# Fitting a nanobody to a Rieske domain surface

How do you grip a protein surface where greasy side chains sit among hydroxyls and carboxylates? Covering the nonpolar groups is favorable, but any polar group buried along the way gives up its water and needs a new partner. That is the problem posed by our site, a patch of strands and loops on a Rieske domain-containing protein from a Flavobacteriales bacterium. Every structure and binding effect we discuss is computed, and none is measured.

Here is the target: MPRYLIIPIIICTLSLSECRNNSNEHTIPDVRVNIDIDVNLPQYNNLNFIGGWVYLKGGYNGIIVHRSTVDVLAAYERQAPYLVEEGCRIDVDSNGVTCRDHCSGSEWLLFDGQLVKGPAPYPLKQYRSSFDGVRLSIRN

Here is the starting nanobody: QVQLQESGGGLVQPGGSLRLSCAASGDISNVLLMGWYRQSPGKQRELVATITGDGITVHVYSVKGRFTISRENAKNAWYLQMNSLKPEDTGVYYCHAFWLDGTTSWGQGTQVTVSS

Structure prediction before any mutation:
Amino acid sequence: MPRYLIIPIIICTLSLSECRNNSNEHTIPDVRVNIDIDVNLPQYNNLNFIGGWVYLKGGYNGIIVHRSTVDVLAAYERQAPYLVEEGCRIDVDSNGVTCRDHCSGSEWLLFDGQLVKGPAPYPLKQYRSSFDGVRLSIRN
Amino acid sequence: QVQLQESGGGLVQPGGSLRLSCAASGDISNVLLMGWYRQSPGKQRELVATITGDGITVHVYSVKGRFTISRENAKNAWYLQMNSLKPEDTGVYYCHAFWLDGTTSWGQGTQVTVSS
């Protein structure tokens, strides 16, 4: 009886463990995002300048909005995509061009979300955004 | 549409140097972000370095201290000086521009091979 239970469990766990360890600890859980803002409100004034940014509540652990072009307000998840259960949030650097996770030292470029420095393995998680010149909508 | 053309790639020994150039077919004085990406075989295209219109430079950690991005607006060009090259730097290097109107431009790529 005990010999058959041991053999199937060992084979199954070894195979599944290697597959499972590749992504789950750095993957940010999906949460519903449905945000609309008027960029003309005073608290959003930084979004009227290219390279301007603000933090919003929402997403898993907050949202960064970055004015990437005249037509684009990019919306990024503020949770670092690295050891997500540790709950470390990304802070925008004073230059408005890069952001970082002070827990790990990982860094990203805000204009396109690309990784600058690990150990994080992923670009910034990006939400869909649409901008008509006045209203910003952020959705997943 | 502004077109981008890379030059300066080639075969080099480890520890060697190359200078990549990106020539734009039009004015780059109003570009928001200019950069270099690379693609190693079997991998996704990844950032190497970028420079903003205001002159802020960003280099990925693996090339910091070895590679230097620069721009020359009067020539509609930007450059990647690559020193202390390693086999891990082998790949196709693409120049990239991110424009004020939200569009992007890519070059066709130039091969860099670092091997003994």

Numbering runs sequentially along each chain, without an antibody scheme. In the starting model, the binder's CDR1 and CDR3 loops meet target Ile50, Ser68, Thr69 and Phe111. CDR2 and the framework cover a stretch that includes target Val97, Leu109 and Val116. In each round a script makes substitutions in the best design so far, which we call the parent.

## Round 1: Trp99→Tyr and Gly102→Leu

We begin in CDR3 with Trp99→Tyr and Gly102→Leu, and predicted affinity is much lower. Both original residues only graze target Thr69, and the variant cannot be placed reliably on the target. Perhaps the tryptophan supports the loop, or leucine crowds it, but we cannot separate the two effects. The parent stays.

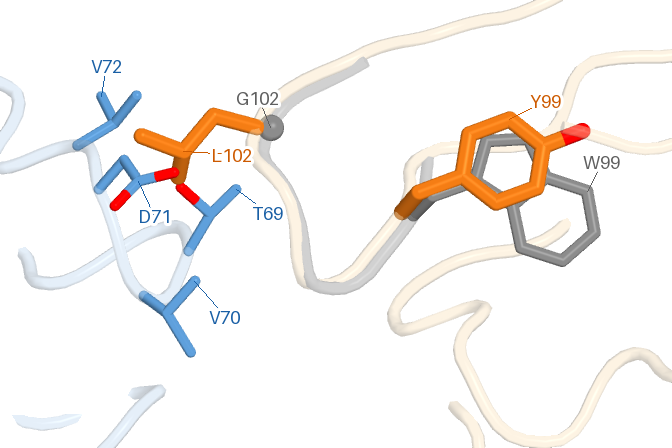
Trp99→Tyr and Gly102→Leu are overlaid on the parent's pose near target Thr69 through Val72, with old side chains gray, new ones orange and target residues blue. Each close-up shows one of several predicted models, with close polar atoms joined by dashes; the text counts only contacts that most of the models share.

## Round 2: Leu33→Phe

Leu33→Phe, in CDR1, is predicted to destabilize the complex severely. The leucine rests against target Phe111, whereas the variant has no dependable binding geometry. Two aromatic rings can pair well, but they need room, and a broad, rigid ring probably does not fit here. We keep leucine.

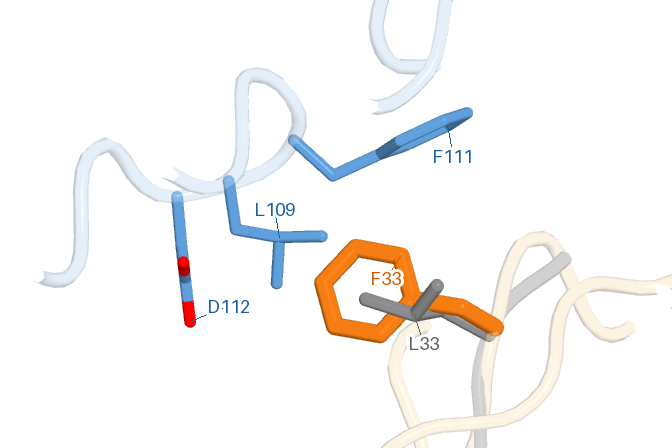
Leu33→Phe is laid onto the parent's pose beside target Leu109, Phe111 and Asp112.

## Round 3: Thr50→Pro

With Thr50→Pro in CDR2, predicted affinity is lower. Threonine lies against target Leu109; with proline, the binder's placement becomes uncertain. Proline removes a backbone NH and restricts the chain, which may distort the strand presenting this contact. Threonine remains.

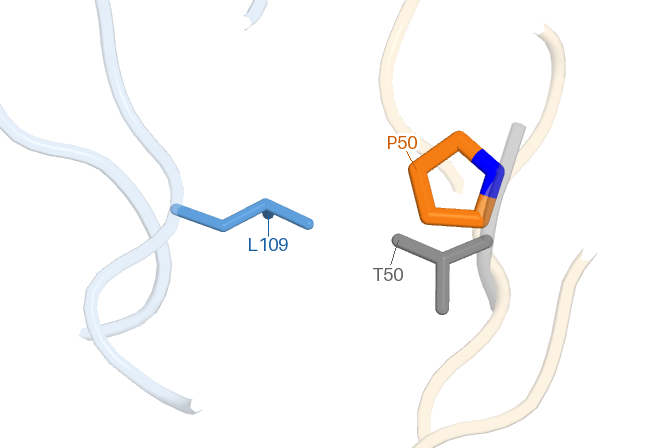
Thr50→Pro is shown with target Leu109.

## Round 4: Leu32→Val and Phe98→Leu

Next come Leu32→Val in CDR1 and Phe98→Leu in CDR3, and predicted affinity is higher. Binder Leu32 touches target Ile50 and Thr69, while valine meets Phe111. Binder Phe98 spans target Ser68, Thr69 and Phe111, while leucine retains only Thr69.

Both side chains shrink and stay nonpolar, which may let the loops settle more comfortably against the target. This round alone cannot divide the credit. Both substitutions enter the new parent.

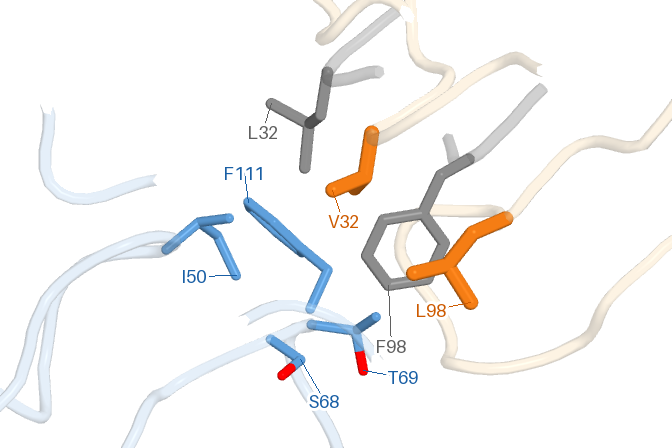
Leu32→Val and Phe98→Leu appear with target Ile50, Ser68, Thr69 and Phe111.

## Round 5: Gly102→Ser

Gly102→Ser in CDR3 is predicted to stabilize the complex. Glycine only skims target Thr69 and Val72, but serine sits against Thr69 and forms a hydrogen bond with it. The likely benefit is that a polar target residue gains a partner with little added bulk. We carry serine forward.

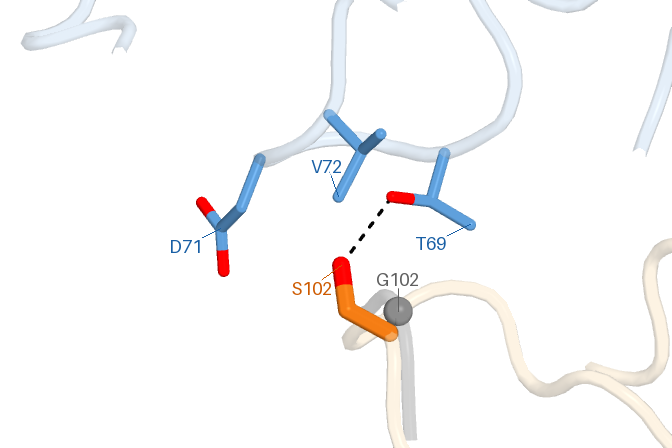
Gly102→Ser is shown near target Thr69, Asp71 and Val72.

## Round 6: Asp101→His

One position back, Asp101→His gives higher predicted affinity. The aspartate makes marginal contact with target Asp71, placing two negative charges near each other. Histidine instead leans on target Val70. Relief of repulsion and packing by the ring could both contribute, and histidine joins the parent.

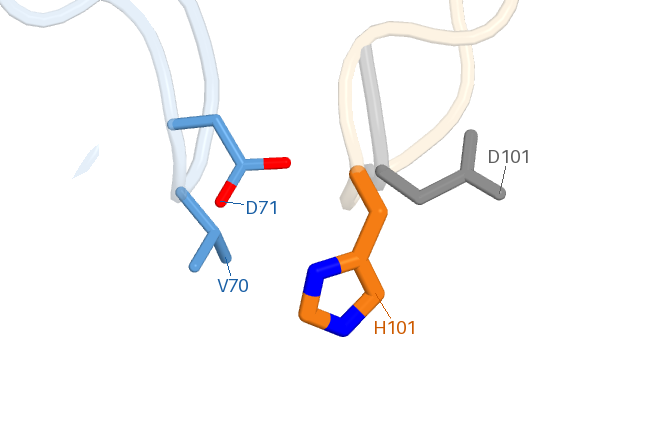
Asp101→His appears beside target Val70 and Asp71.

## Round 7: His59→Arg

For His59→Arg in CDR2, predicted affinity is much lower. Either side chain scarcely reaches target Val116, and binder Leu33 even gains a contact with target Leu109. The contacts do not explain this loss. We retain histidine.

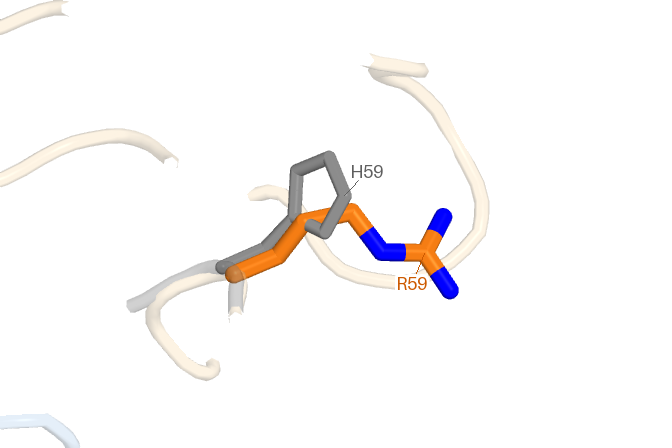
His59→Arg is shown with no target residue close enough to draw.

## Round 8: Leu98→Gly and Ser102→Ile

Together, Leu98→Gly and Ser102→Ile are predicted to destabilize the complex greatly. In the parent, both CDR3 residues engage target Thr69, leucine by packing and serine by a hydrogen bond. The variant finds no convincing arrangement, plausibly because it removes the packing side chain and the hydroxyl at once. Neither substitution is kept.

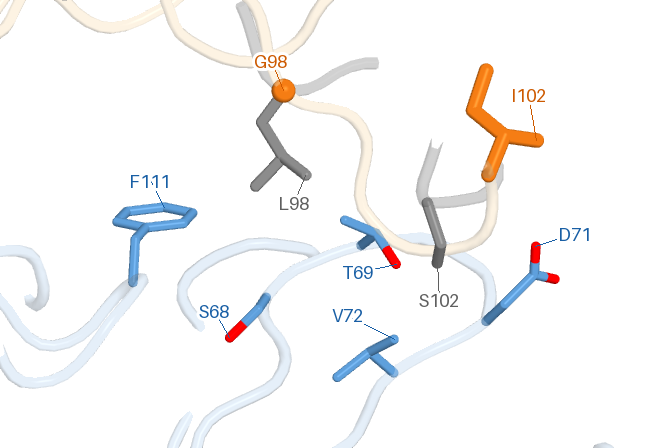
Leu98→Gly and Ser102→Ile are overlaid on the parent's pose near target Ser68, Thr69, Asp71, Val72 and Phe111.

## Round 9: Leu98→Met and Leu100→Met

Leu98→Met and Leu100→Met, both in CDR3, leave predicted affinity about the same. Met98 keeps target Thr69 and adds Phe111. Met100 preserves the leucine's packing and backbone hydrogen bond with target Val70 and also reaches Ile50. Binder Ser102 gains packing and a hydrogen bond with target Asp71.

Why do the added contacts bring no clear gain? The cost of ordering flexible methionines may offset them. The parent stands.

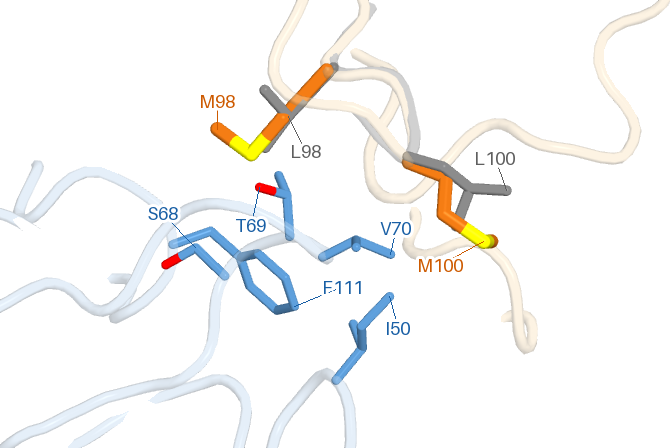
Leu98→Met and Leu100→Met appear with target Ile50, Ser68, Thr69, Val70 and Phe111.

## Round 10: Val32→Leu

Val32→Leu restores the starting CDR1 residue, and predicted affinity is lower. In the current parent, valine touches target Ile50 and Phe111; leucine keeps Ile50 but trades Phe111 for Thr69. This isolates one substitution from round 4 and shows that valine matters in the present background, perhaps because its shorter branch fits better against the target's ring. Valine stays.

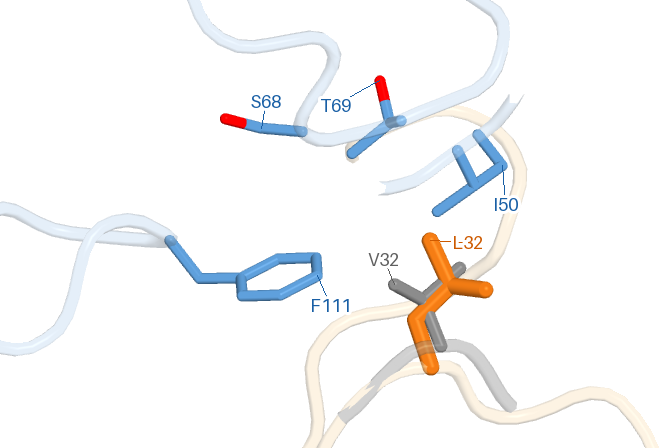
Val32→Leu is shown among target Ile50, Ser68, Thr69 and Phe111.

## Round 11: Thr50→Trp

Back in CDR2, Thr50→Trp makes predicted affinity much lower. The threonine's contact with target Leu109 gives way to a complex that cannot be modelled with confidence. An indole offers ample nonpolar surface but probably overfills this space. Having outperformed both proline and tryptophan, threonine remains.

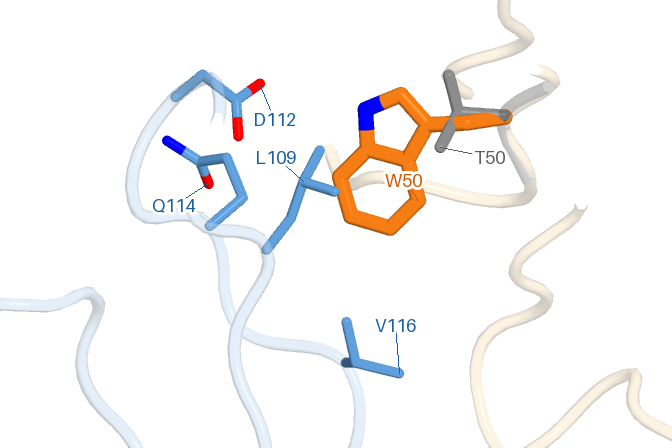
Thr50→Trp appears with target Leu109, Asp112, Gln114 and Val116.

## Round 12: Val58→Gln

Val58→Gln in CDR2 is predicted to destabilize the complex strongly. Valine nestles against target Thr98 and Val116. With glutamine, the binder adopts a different pose, in which the new residue touches target Val70 and hydrogen-bonds to its backbone. A longer, polar side chain seems ill suited to the original spot, and the new bond does not compensate. We keep valine.

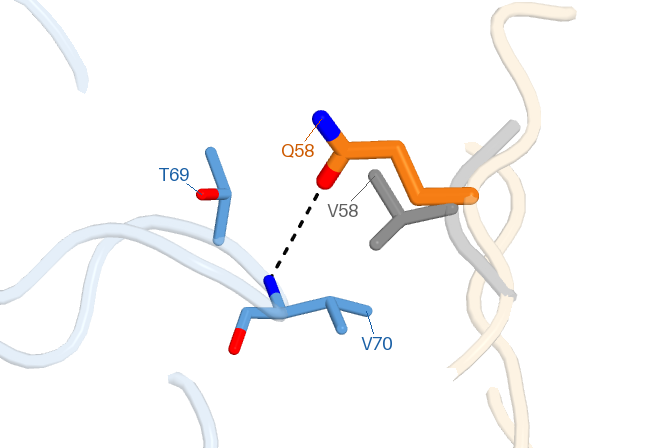
Val58→Gln is shown near target Thr69 and Val70, with the parent laid onto the new pose.

## Round 13: Thr52→Ser and Ile56→Arg

When CDR2 receives Thr52→Ser and Ile56→Arg, predicted affinity is far lower. Both parent residues press against target Val97, and the variant has no trustworthy placement. Serine removes a methyl group, while arginine brings a charge toward a nonpolar partner. Either could be responsible, and both are discarded.

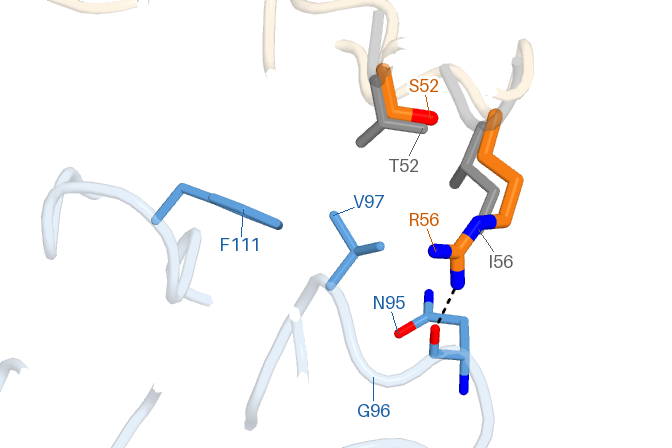
Thr52→Ser and Ile56→Arg appear with target Asn95, Gly96, Val97 and Phe111.

## Round 14: Leu98→Tyr and Ser102→Arg

With Leu98→Tyr and Ser102→Arg in CDR3, predicted affinity is essentially unchanged. Tyrosine keeps target Thr69 and adds Phe111, while arginine gives up the Thr69 hydrogen bond and merely brushes Val70. Binder Leu100 and His101 lose their hold on target Val70, including the backbone bond, and binder Tyr37 gains packing against target Asp112. Gains and losses appear to cancel, so we continue with the parent.

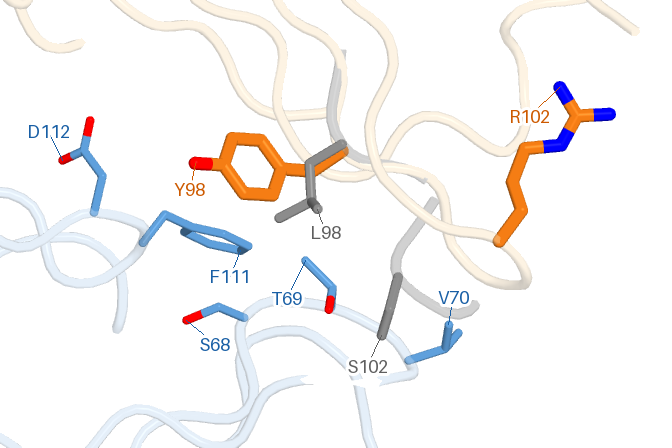
Leu98→Tyr and Ser102→Arg are shown near target Ser68, Thr69, Val70, Phe111 and Asp112, with the parent laid onto the new pose.

## Round 15: Leu33→Met

Leu33→Met in CDR1 makes little difference to predicted affinity. Methionine maintains the contact with target Phe111 and extends to Leu109. Compare round 2: a flexible chain can apparently adapt where a rigid ring cannot. With no clear gain, leucine stays.

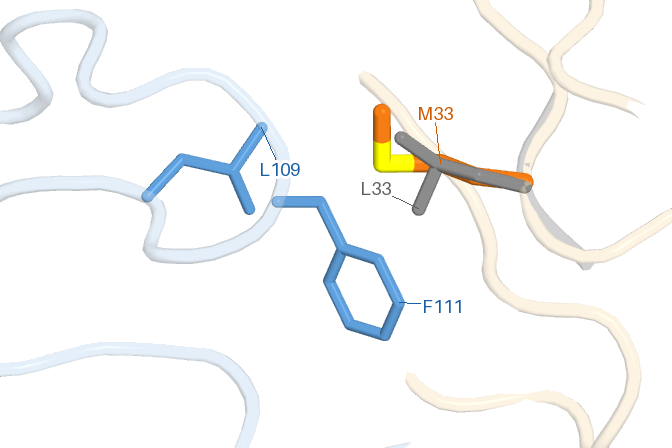
Leu33→Met appears beside target Leu109 and Phe111.

## Round 16: Leu33→Val and Trp99→Thr

Pairing Leu33→Val in CDR1 with Trp99→Thr in CDR3 is predicted to destabilize the complex. Valine still meets target Phe111, and threonine, like tryptophan, only grazes Thr69. Binder Val58 even adds a contact with target Leu109, so the contacts offer no clear cause. Looser packing or weaker loop support is possible. The parent is retained.

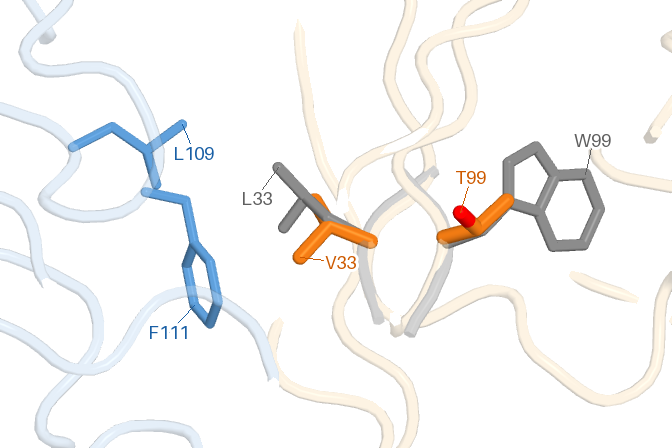
Leu33→Val and Trp99→Thr are shown with target Leu109 and Phe111.

## Round 17: Leu100→Asn

After Leu100→Asn in CDR3, predicted affinity is much lower. Leucine lies against target Val70, and their backbones share a hydrogen bond; the variant's position is unresolved. Asparagine could in principle make the same backbone bond. Since methionine is tolerated in round 9, nonpolar character is probably what is missing. We keep leucine.

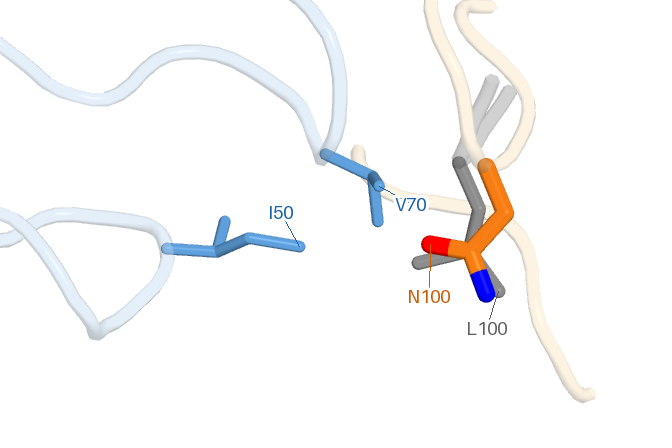
Leu100→Asn is overlaid on the parent's pose near target Ile50 and Val70.

## Round 18: Ser102→Asn

Ser102→Asn in CDR3 leaves predicted affinity roughly level. Asparagine preserves the hydrogen bond to target Thr69 and also rests against Thr69 and Val72. An amide seems able to stand in for the hydroxyl here, without an evident advantage. Serine remains.

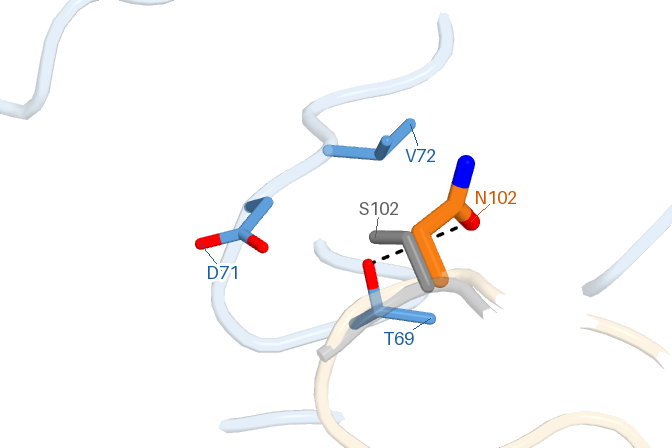
Ser102→Asn appears with target Thr69, Asp71 and Val72.

## What this target wants from a binder

The best design carries Leu32→Val, Phe98→Leu, Asp101→His and Gly102→Ser. Its predicted affinity is much higher than that of the starting nanobody, and its interface is modelled with confidence.

Here is its sequence: QVQLQESGGGLVQPGGSLRLSCAASGDISNVVLMGWYRQSPGKQRELVATITGDGITVHVYSVKGRFTISRENAKNAWYLQMNSLKPEDTGVYYCHALWLHSTTSWGQGTQVTVSS

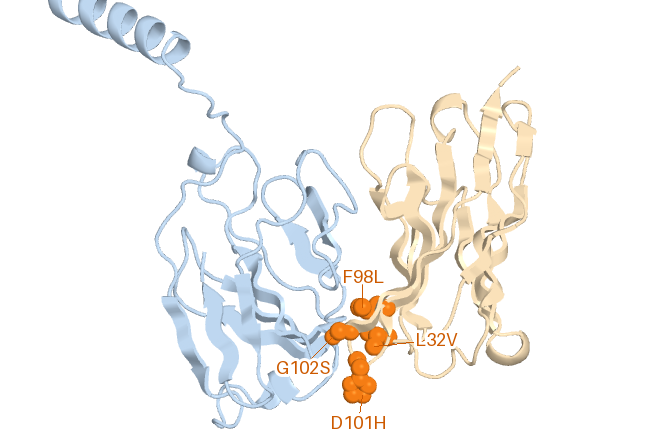
The whole final complex shows the target in pale blue and the binder in pale orange, with side chains that differ from the start as orange spheres.

The predictions favor modestly sized side chains over the target's nonpolar patches. In CDR1, that means valine at 32 against target Ile50 and Phe111, and leucine or methionine at 33 against Phe111. In CDR2, binder Thr50 meets target Leu109, binder Thr52 and Ile56 cover target Val97, and binder Val58 meets target Thr98 and Val116.

In CDR3, they favor a mixed surface. Binder Leu98 rests on target Thr69, while serine or asparagine at 102 supplies a hydrogen bond to it. Binder Leu100 and His101 cover target Val70, with a backbone bond from Leu100. Methionines at 98 and 100, or tyrosine at 98 with arginine at 102, are tolerated as pairs.

The framework contributes too. Binder Tyr37 hydrogen-bonds to target Asp112, binder Tyr61 pairs its backbone with that of target Val116, and binder Leu47 and Val60 add packing. No round varies these positions, so their preferences remain open.

The predictions argue against phenylalanine at binder position 33, proline or tryptophan at 50, polar amides at 58 or 100, arginine at 59, and aspartate at 101 near target Asp71. They also suggest caution with binder Thr52, Ile56 and Trp99, although that evidence comes only from paired substitutions. Above all, they favor a close match of size and polarity, since extra contacts alone repeatedly fail to raise predicted affinity.